Engineer: The target is a phasin domain-containing protein from Chlorogloeopsis fritschii.

Target sequence: MHQISEENVHLTFKHALLAKKHGDFVVAIGKRLQKHENLMVQEYGYSIEQYGKLIQYYATQSLMYSKLLMQGHHVADFYTKAVESRMMAAKVHSMAVSIYSRAIEETIDRVSDRMCLS

Starting nanobody, numbered sequentially along the chain: QVQLVESGGGSVQAGGSLRLSCAASGQTKRLDVMGWFRQAPGKEREGVAALLVVIDYAYYADSVKGRFTVSLDNAKNTVYLQMNSLKPEDTALYYCAASTLPVISLRLLKFYKYWGQGTQVTVSA

Analyst: All structures and changes in binding here are predictions, not measurements.

Engineer: What do the nanobody substitutions Y59H and S105D do?

Analyst: Predicted affinity is much lower, so the starting design remains the current lead. There, binder Tyr59 rests against target Gln50, and binder Ser105 hydrogen-bonds to target Glu43. The variant has no reliable pose, though aspartate may repel that glutamate.

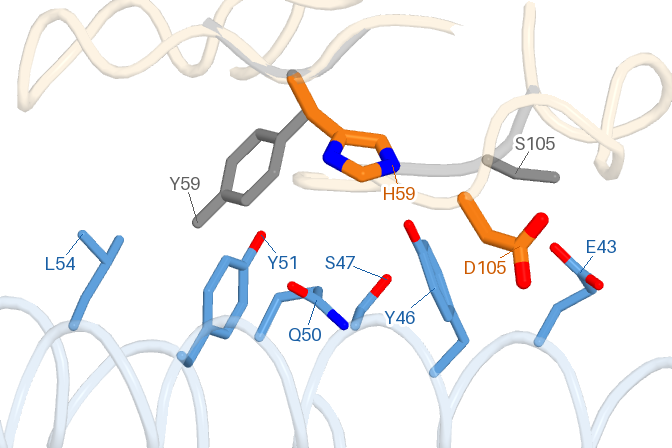
S105D and Y59H are overlaid on the starting pose, with old side chains gray, new ones orange and target residues, including Glu43 and Gln50, blue. Each close-up shows one of several predicted models, with close polar atoms joined by dashes; the text counts only contacts that most of the models share.

Engineer: What about K110I and F111I, both in CDR3?

Analyst: Predicted affinity decreases. Binder Lys110 touches target Met40, while binder Phe111 covers target Met40, Glu43 and Tyr44. The first isoleucine only grazes the methionine and the second makes no lasting contact, suggesting that these branched side chains lack the reach.

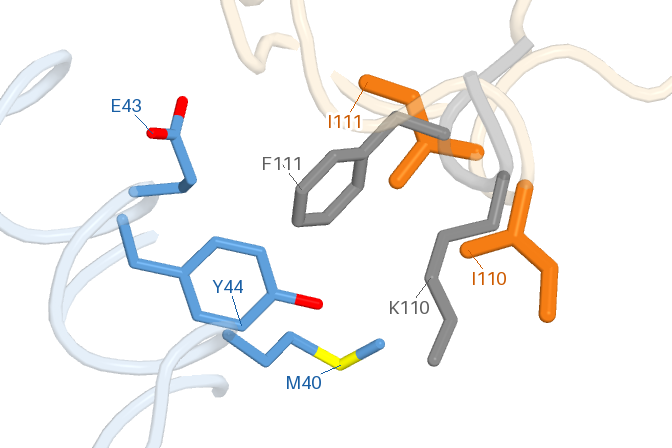
F111I and K110I are shown with target Met40, Glu43 and Tyr44.

Engineer: And L52I, I55Y, L108G and F111Y together?

Analyst: This variant is expected to be a much weaker binder. It cannot be placed confidently, leaving the cause unclear. One possibility is that glycine removes the side chain lying against target Leu39 and Glu43.

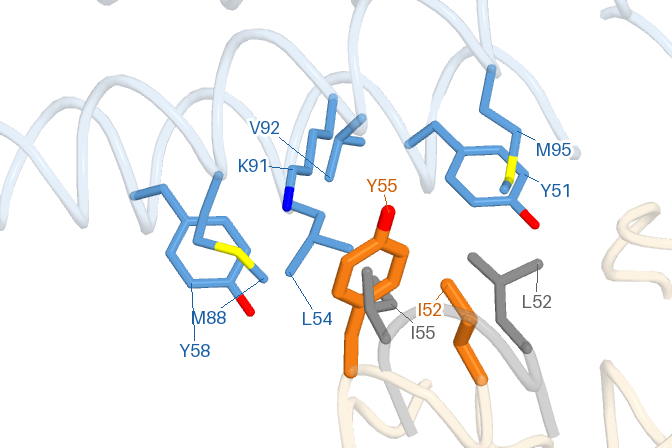
I55Y and L52I appear with target Tyr51, Met88 and Met95.

Engineer: How does L52D with R107Y fare?

Analyst: Predicted affinity decreases sharply. In the current lead, binder Leu52 sits against target Tyr51 and Met95, and binder Arg107 forms a salt bridge with target Glu43. No dependable pose emerges, but putting charge on a hydrophobic patch and removing an ion pair could both hurt.

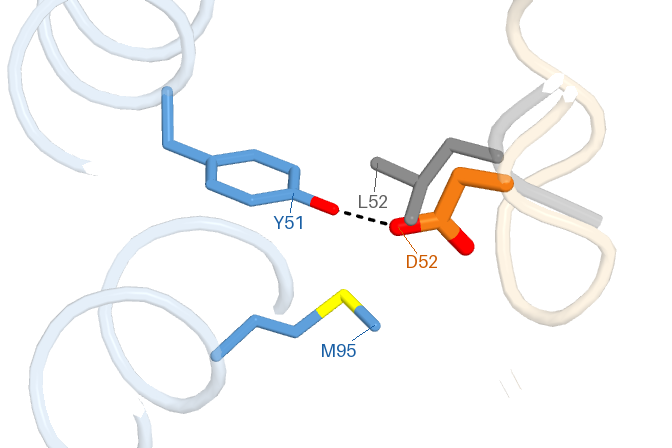
L52D is shown beside target Tyr51 and Met95.

Engineer: What if two residues trade places, with L108F and F111L?

Analyst: Predicted affinity is lower. Both new side chains touch target Met40 and Glu43, but the original pair's contacts with target Leu39 and Tyr44 disappear. The swap seems to cover less of this helix.

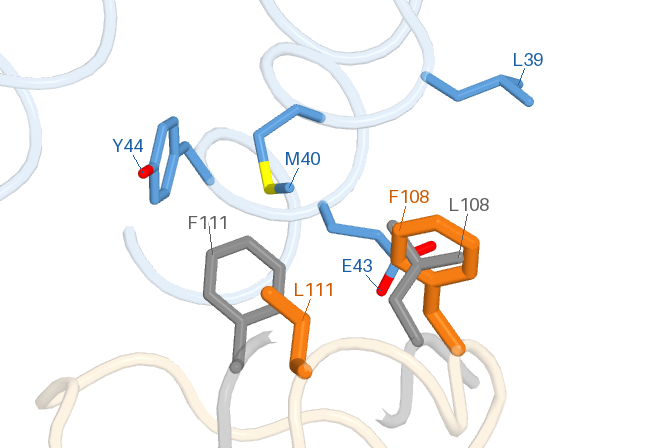
F111L and L108F appear with target Leu39, Met40, Glu43 and Tyr44.

Engineer: What happens with L101M, P102S, I104R and R107N?

Analyst: A far weaker binder is expected. The substitutions put polar residues where the current lead packs against target Tyr51, Met95 and Ile99, and replace its salt-bridging arginine. Without a trustworthy pose, the explanation stays open.

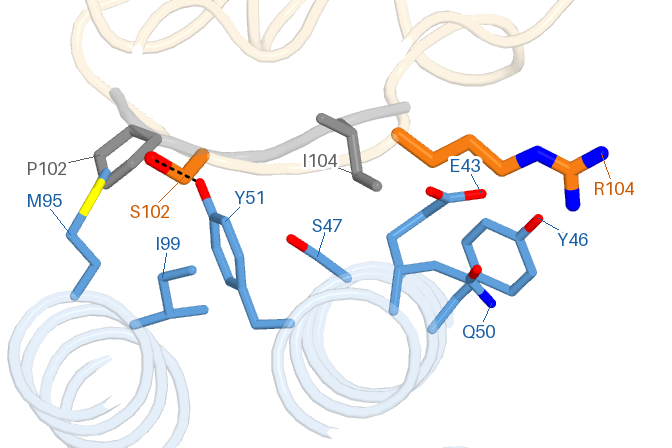
P102S and I104R are drawn with target Ser47, Tyr51, Met95 and Ile99.

Engineer: And two lysines, V103K and R107K?

Analyst: Predicted affinity is much lower. Binder Val103 normally nestles against target Tyr44 and Ile99, where a long, charged side chain probably fits poorly. The variant's placement is uncertain, however, and losing arginine may also matter.

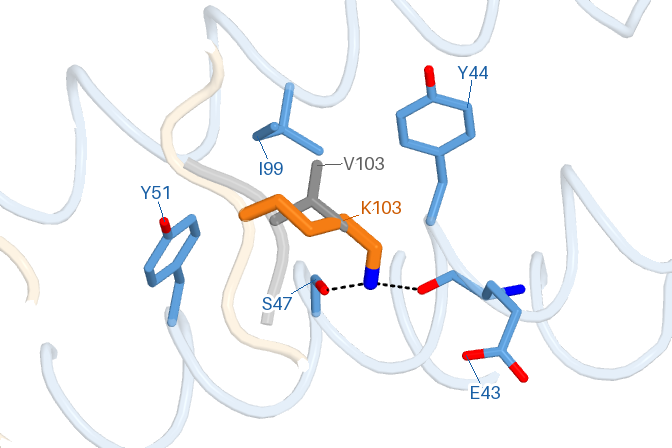
V103K is shown near target Tyr44 and Ile99.

Engineer: What comes of L52M and P102T?

Analyst: Predicted affinity decreases greatly. Binder Met52 touches target Ser47 instead of Tyr51 and Met95. Binder Thr102 packs against target Tyr51 and Ile99 but lacks proline's backbone hydrogen bond to that tyrosine, so the loop may sit less well.

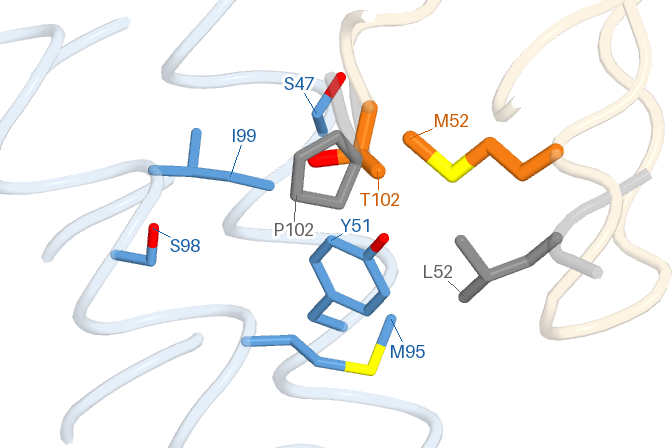
P102T and L52M appear with target Ser47, Tyr51, Met95 and Ile99.

Engineer: How about Y57F with F111H?

Analyst: It is expected to be a weaker binder. Binder Phe57 keeps the contact with target Leu54, but binder His111 finds no steady partner, perhaps being too polar for the patch around target Met40. Some packing on target Ser47 and Gln50 also disappears.

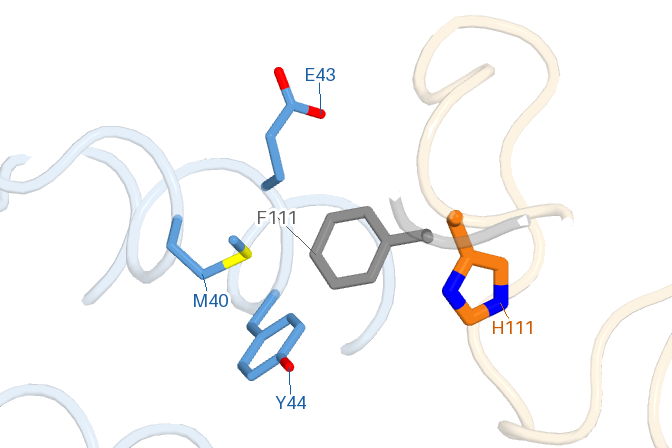
F111H is drawn with target Met40, Glu43 and Tyr44.

Engineer: What do L101F and S105N give?

Analyst: Predicted affinity is far lower. Binder Phe101 adds target Tyr44 and Ile99 to the existing contact with target Arg102, and binder Asn105 retains the hydrogen bond to target Glu43. Those contacts do not explain the drop, though other binder residues lose packing on target Ser47, Gln50 and Ile99.

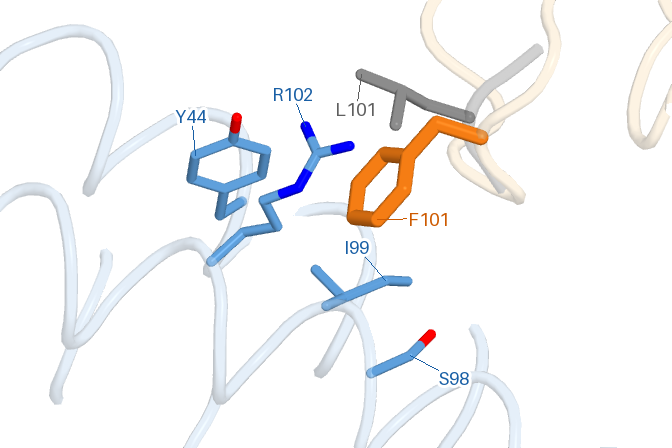
L101F appears with target Tyr44, Ile99 and Arg102.

Engineer: And L108V with F111V?

Analyst: Predicted affinity decreases. Binder Val108 keeps only target Glu43, and binder Val111 only target Met40. Valines seem too short to span this surface, even though binder Ile104 picks up target Tyr46.

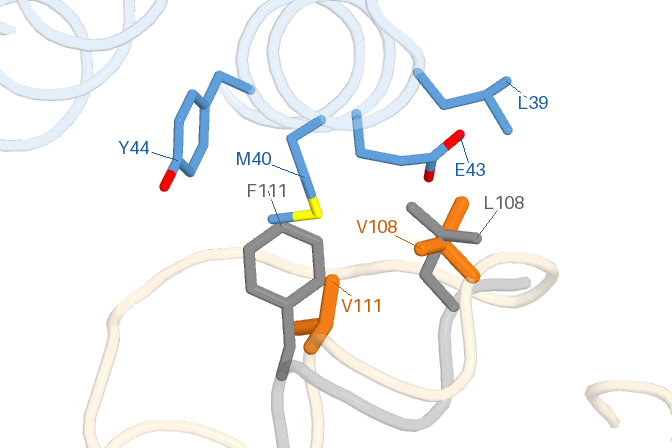
L108V and F111V are shown with target Leu39, Met40, Glu43 and Tyr44.

Engineer: What is the effect of I104T and F111Y?

Analyst: This variant is expected to be a much weaker binder. Binder Thr104 still touches target Tyr51 but loses the backbone hydrogen bond to target Ser47 and the packing on target Ser47 and Gln50. Binder Tyr111 gains a hydrogen bond to target Tyr44, which apparently does not compensate.

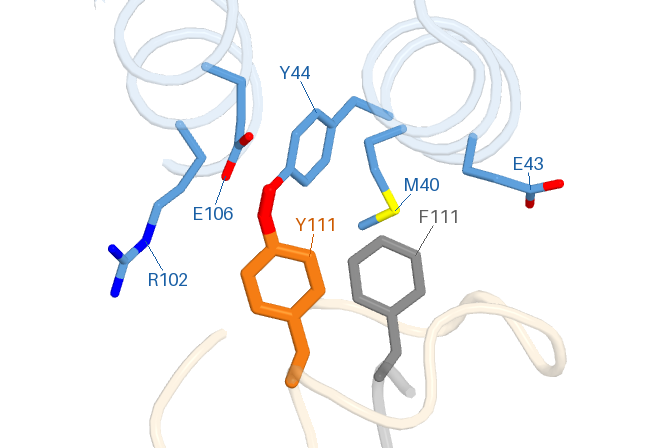
F111Y is drawn with target Met40, Glu43 and Tyr44.

Engineer: What about Y57M, P102W, I104Y and R107K?

Analyst: Predicted affinity is much lower than for the starting design, still the current lead. Both backbone hydrogen bonds survive, but binder Lys107 makes no salt bridge with target Glu43. Binder Val103 also leaves target Tyr44 and Ile99, possibly displaced by its bulkier neighbours.

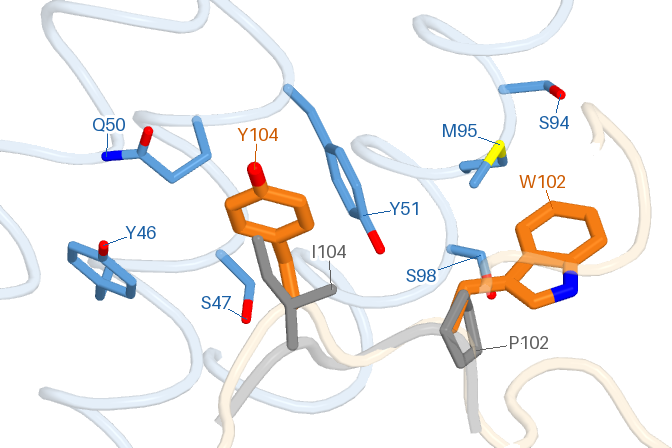
I104Y and P102W appear with target Ser47, Gln50, Tyr51 and Met95.

Engineer: How do L52P and Y59F, both in CDR2, fare?

Analyst: Predicted affinity increases, and this variant becomes the current lead. Binder Pro52 preserves leucine's contacts with target Tyr51 and Met95. Binder Phe59 touches target Tyr51 as well as Gln50, and binder Ile55 gains target Val92. Fuller hydrophobic packing is a plausible reason, though neither substitution can be credited alone.

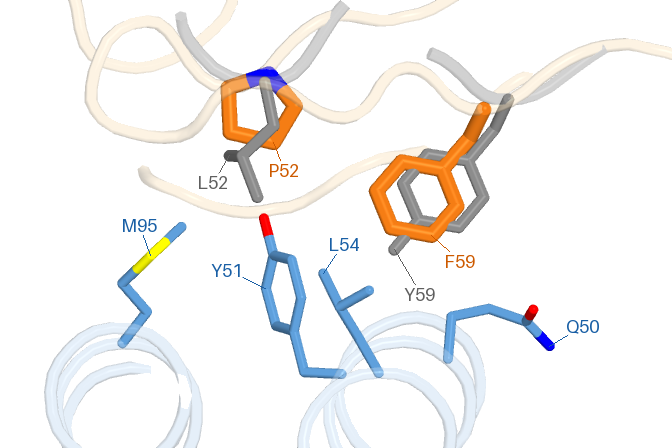
Y59F and L52P are shown with target Gln50, Tyr51 and Met95.

Engineer: On that background, what do I55F, L101Y, L108M and F111E do?

Analyst: Predicted affinity decreases steeply, so none is kept. The first three each add contacts, including hydrogen bonds from binder Tyr101 to target Ser98. Binder Glu111, however, trades the patch at target Met40 and Tyr44 for a salt bridge with target Arg102. That loss, with thinner packing elsewhere on target Ser47, Tyr51 and Met95, may outweigh the gains.

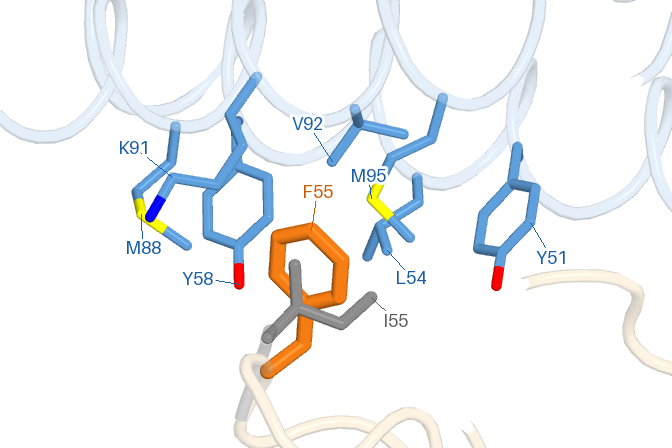
I55F appears with target Leu54, Met88, Val92 and Met95.

Engineer: And L101T with L106F?

Analyst: Predicted affinity is higher, and both substitutions join the current lead. Binder Thr101 keeps the contact with target Arg102, while binder Phe106 reaches target Tyr46, where leucine had no steady partner. Binder Arg107 gains a hydrogen bond to target Gln42, although binder Ile104 loses target Gln50. The new aromatic contact may help, but its effect is not isolated.

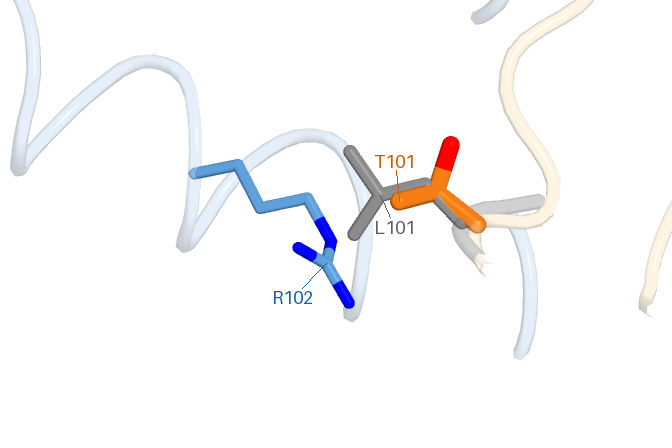
L101T is shown beside target Arg102.

Engineer: What about adding V33I, I55L, Y57T and P102A?

Analyst: This variant is expected to be a stronger binder, and all four carry forward. Binder Thr57 stays against target Leu54 and adds a hydrogen bond to target Tyr58, a possible source of the gain. Binder Ala102 keeps the backbone bond to target Tyr51 while giving up proline's packing. Binder Leu55 holds target Val92 and Met95 but loses Met88, and binder Ile33 in CDR1 only brushes target Tyr51. Their contributions cannot be separated.

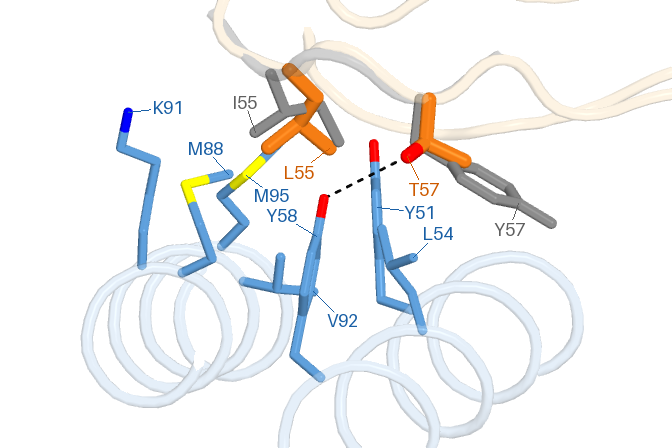
I55L and Y57T are drawn with target Leu54, Tyr58, Val92 and Met95.

Engineer: Which design is best overall?

Analyst: The current lead, whose predicted affinity is much higher than the starting design's. It carries V33I, L52P, I55L, Y57T, Y59F, L101T, P102A and L106F.

Final sequence: QVQLVESGGGSVQAGGSLRLSCAASGQTKRLDIMGWFRQAPGKEREGVAALPVVLDTAFYADSVKGRFTVSLDNAKNTVYLQMNSLKPEDTALYYCAASTTAVISFRLLKFYKYWGQGTQVTVSA

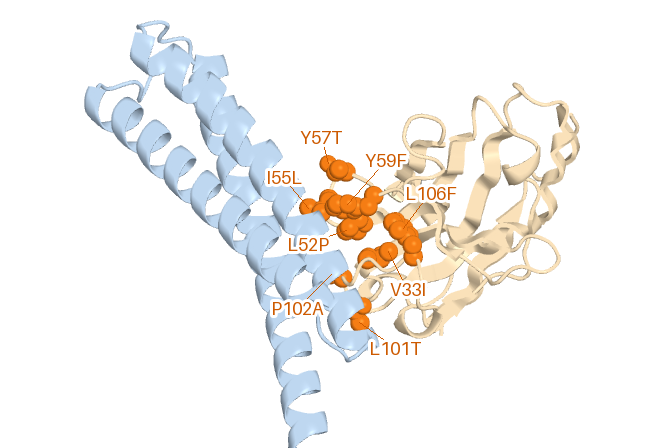
The final complex shows the target in pale blue and the binder in pale orange, with side chains that differ from the start as orange spheres.

Engineer: What does this target want from a binder?

Analyst: The predictions favor hydrophobic coverage of its helices, anchored by a few polar bonds. In the binder's CDR2, that means nonpolar Pro52, Leu55 and Phe59 across target Tyr51, Val92 and Met95, with a threonine at 57 hydrogen-bonding to target Tyr58.

In CDR3, they favor compact residues at binder positions 101 and 102, aliphatic ones at 103 and 104, and intact backbone bonds to target Tyr51 and Ser47. Binder Ser105 and Arg107 complement target Glu43, and an aromatic ring at binder 106 meets target Tyr46. Binder Leu108 and Phe111 cover the patch around target Met40 and Tyr44.

They disfavor new charges at hydrophobic sites, loss of the arginine salt bridge, and extra bulk that comes at the expense of existing packing. Every variant replacing binder Phe111 also has lower predicted affinity. Because the substitutions always come in groups, each of these preferences is an inference.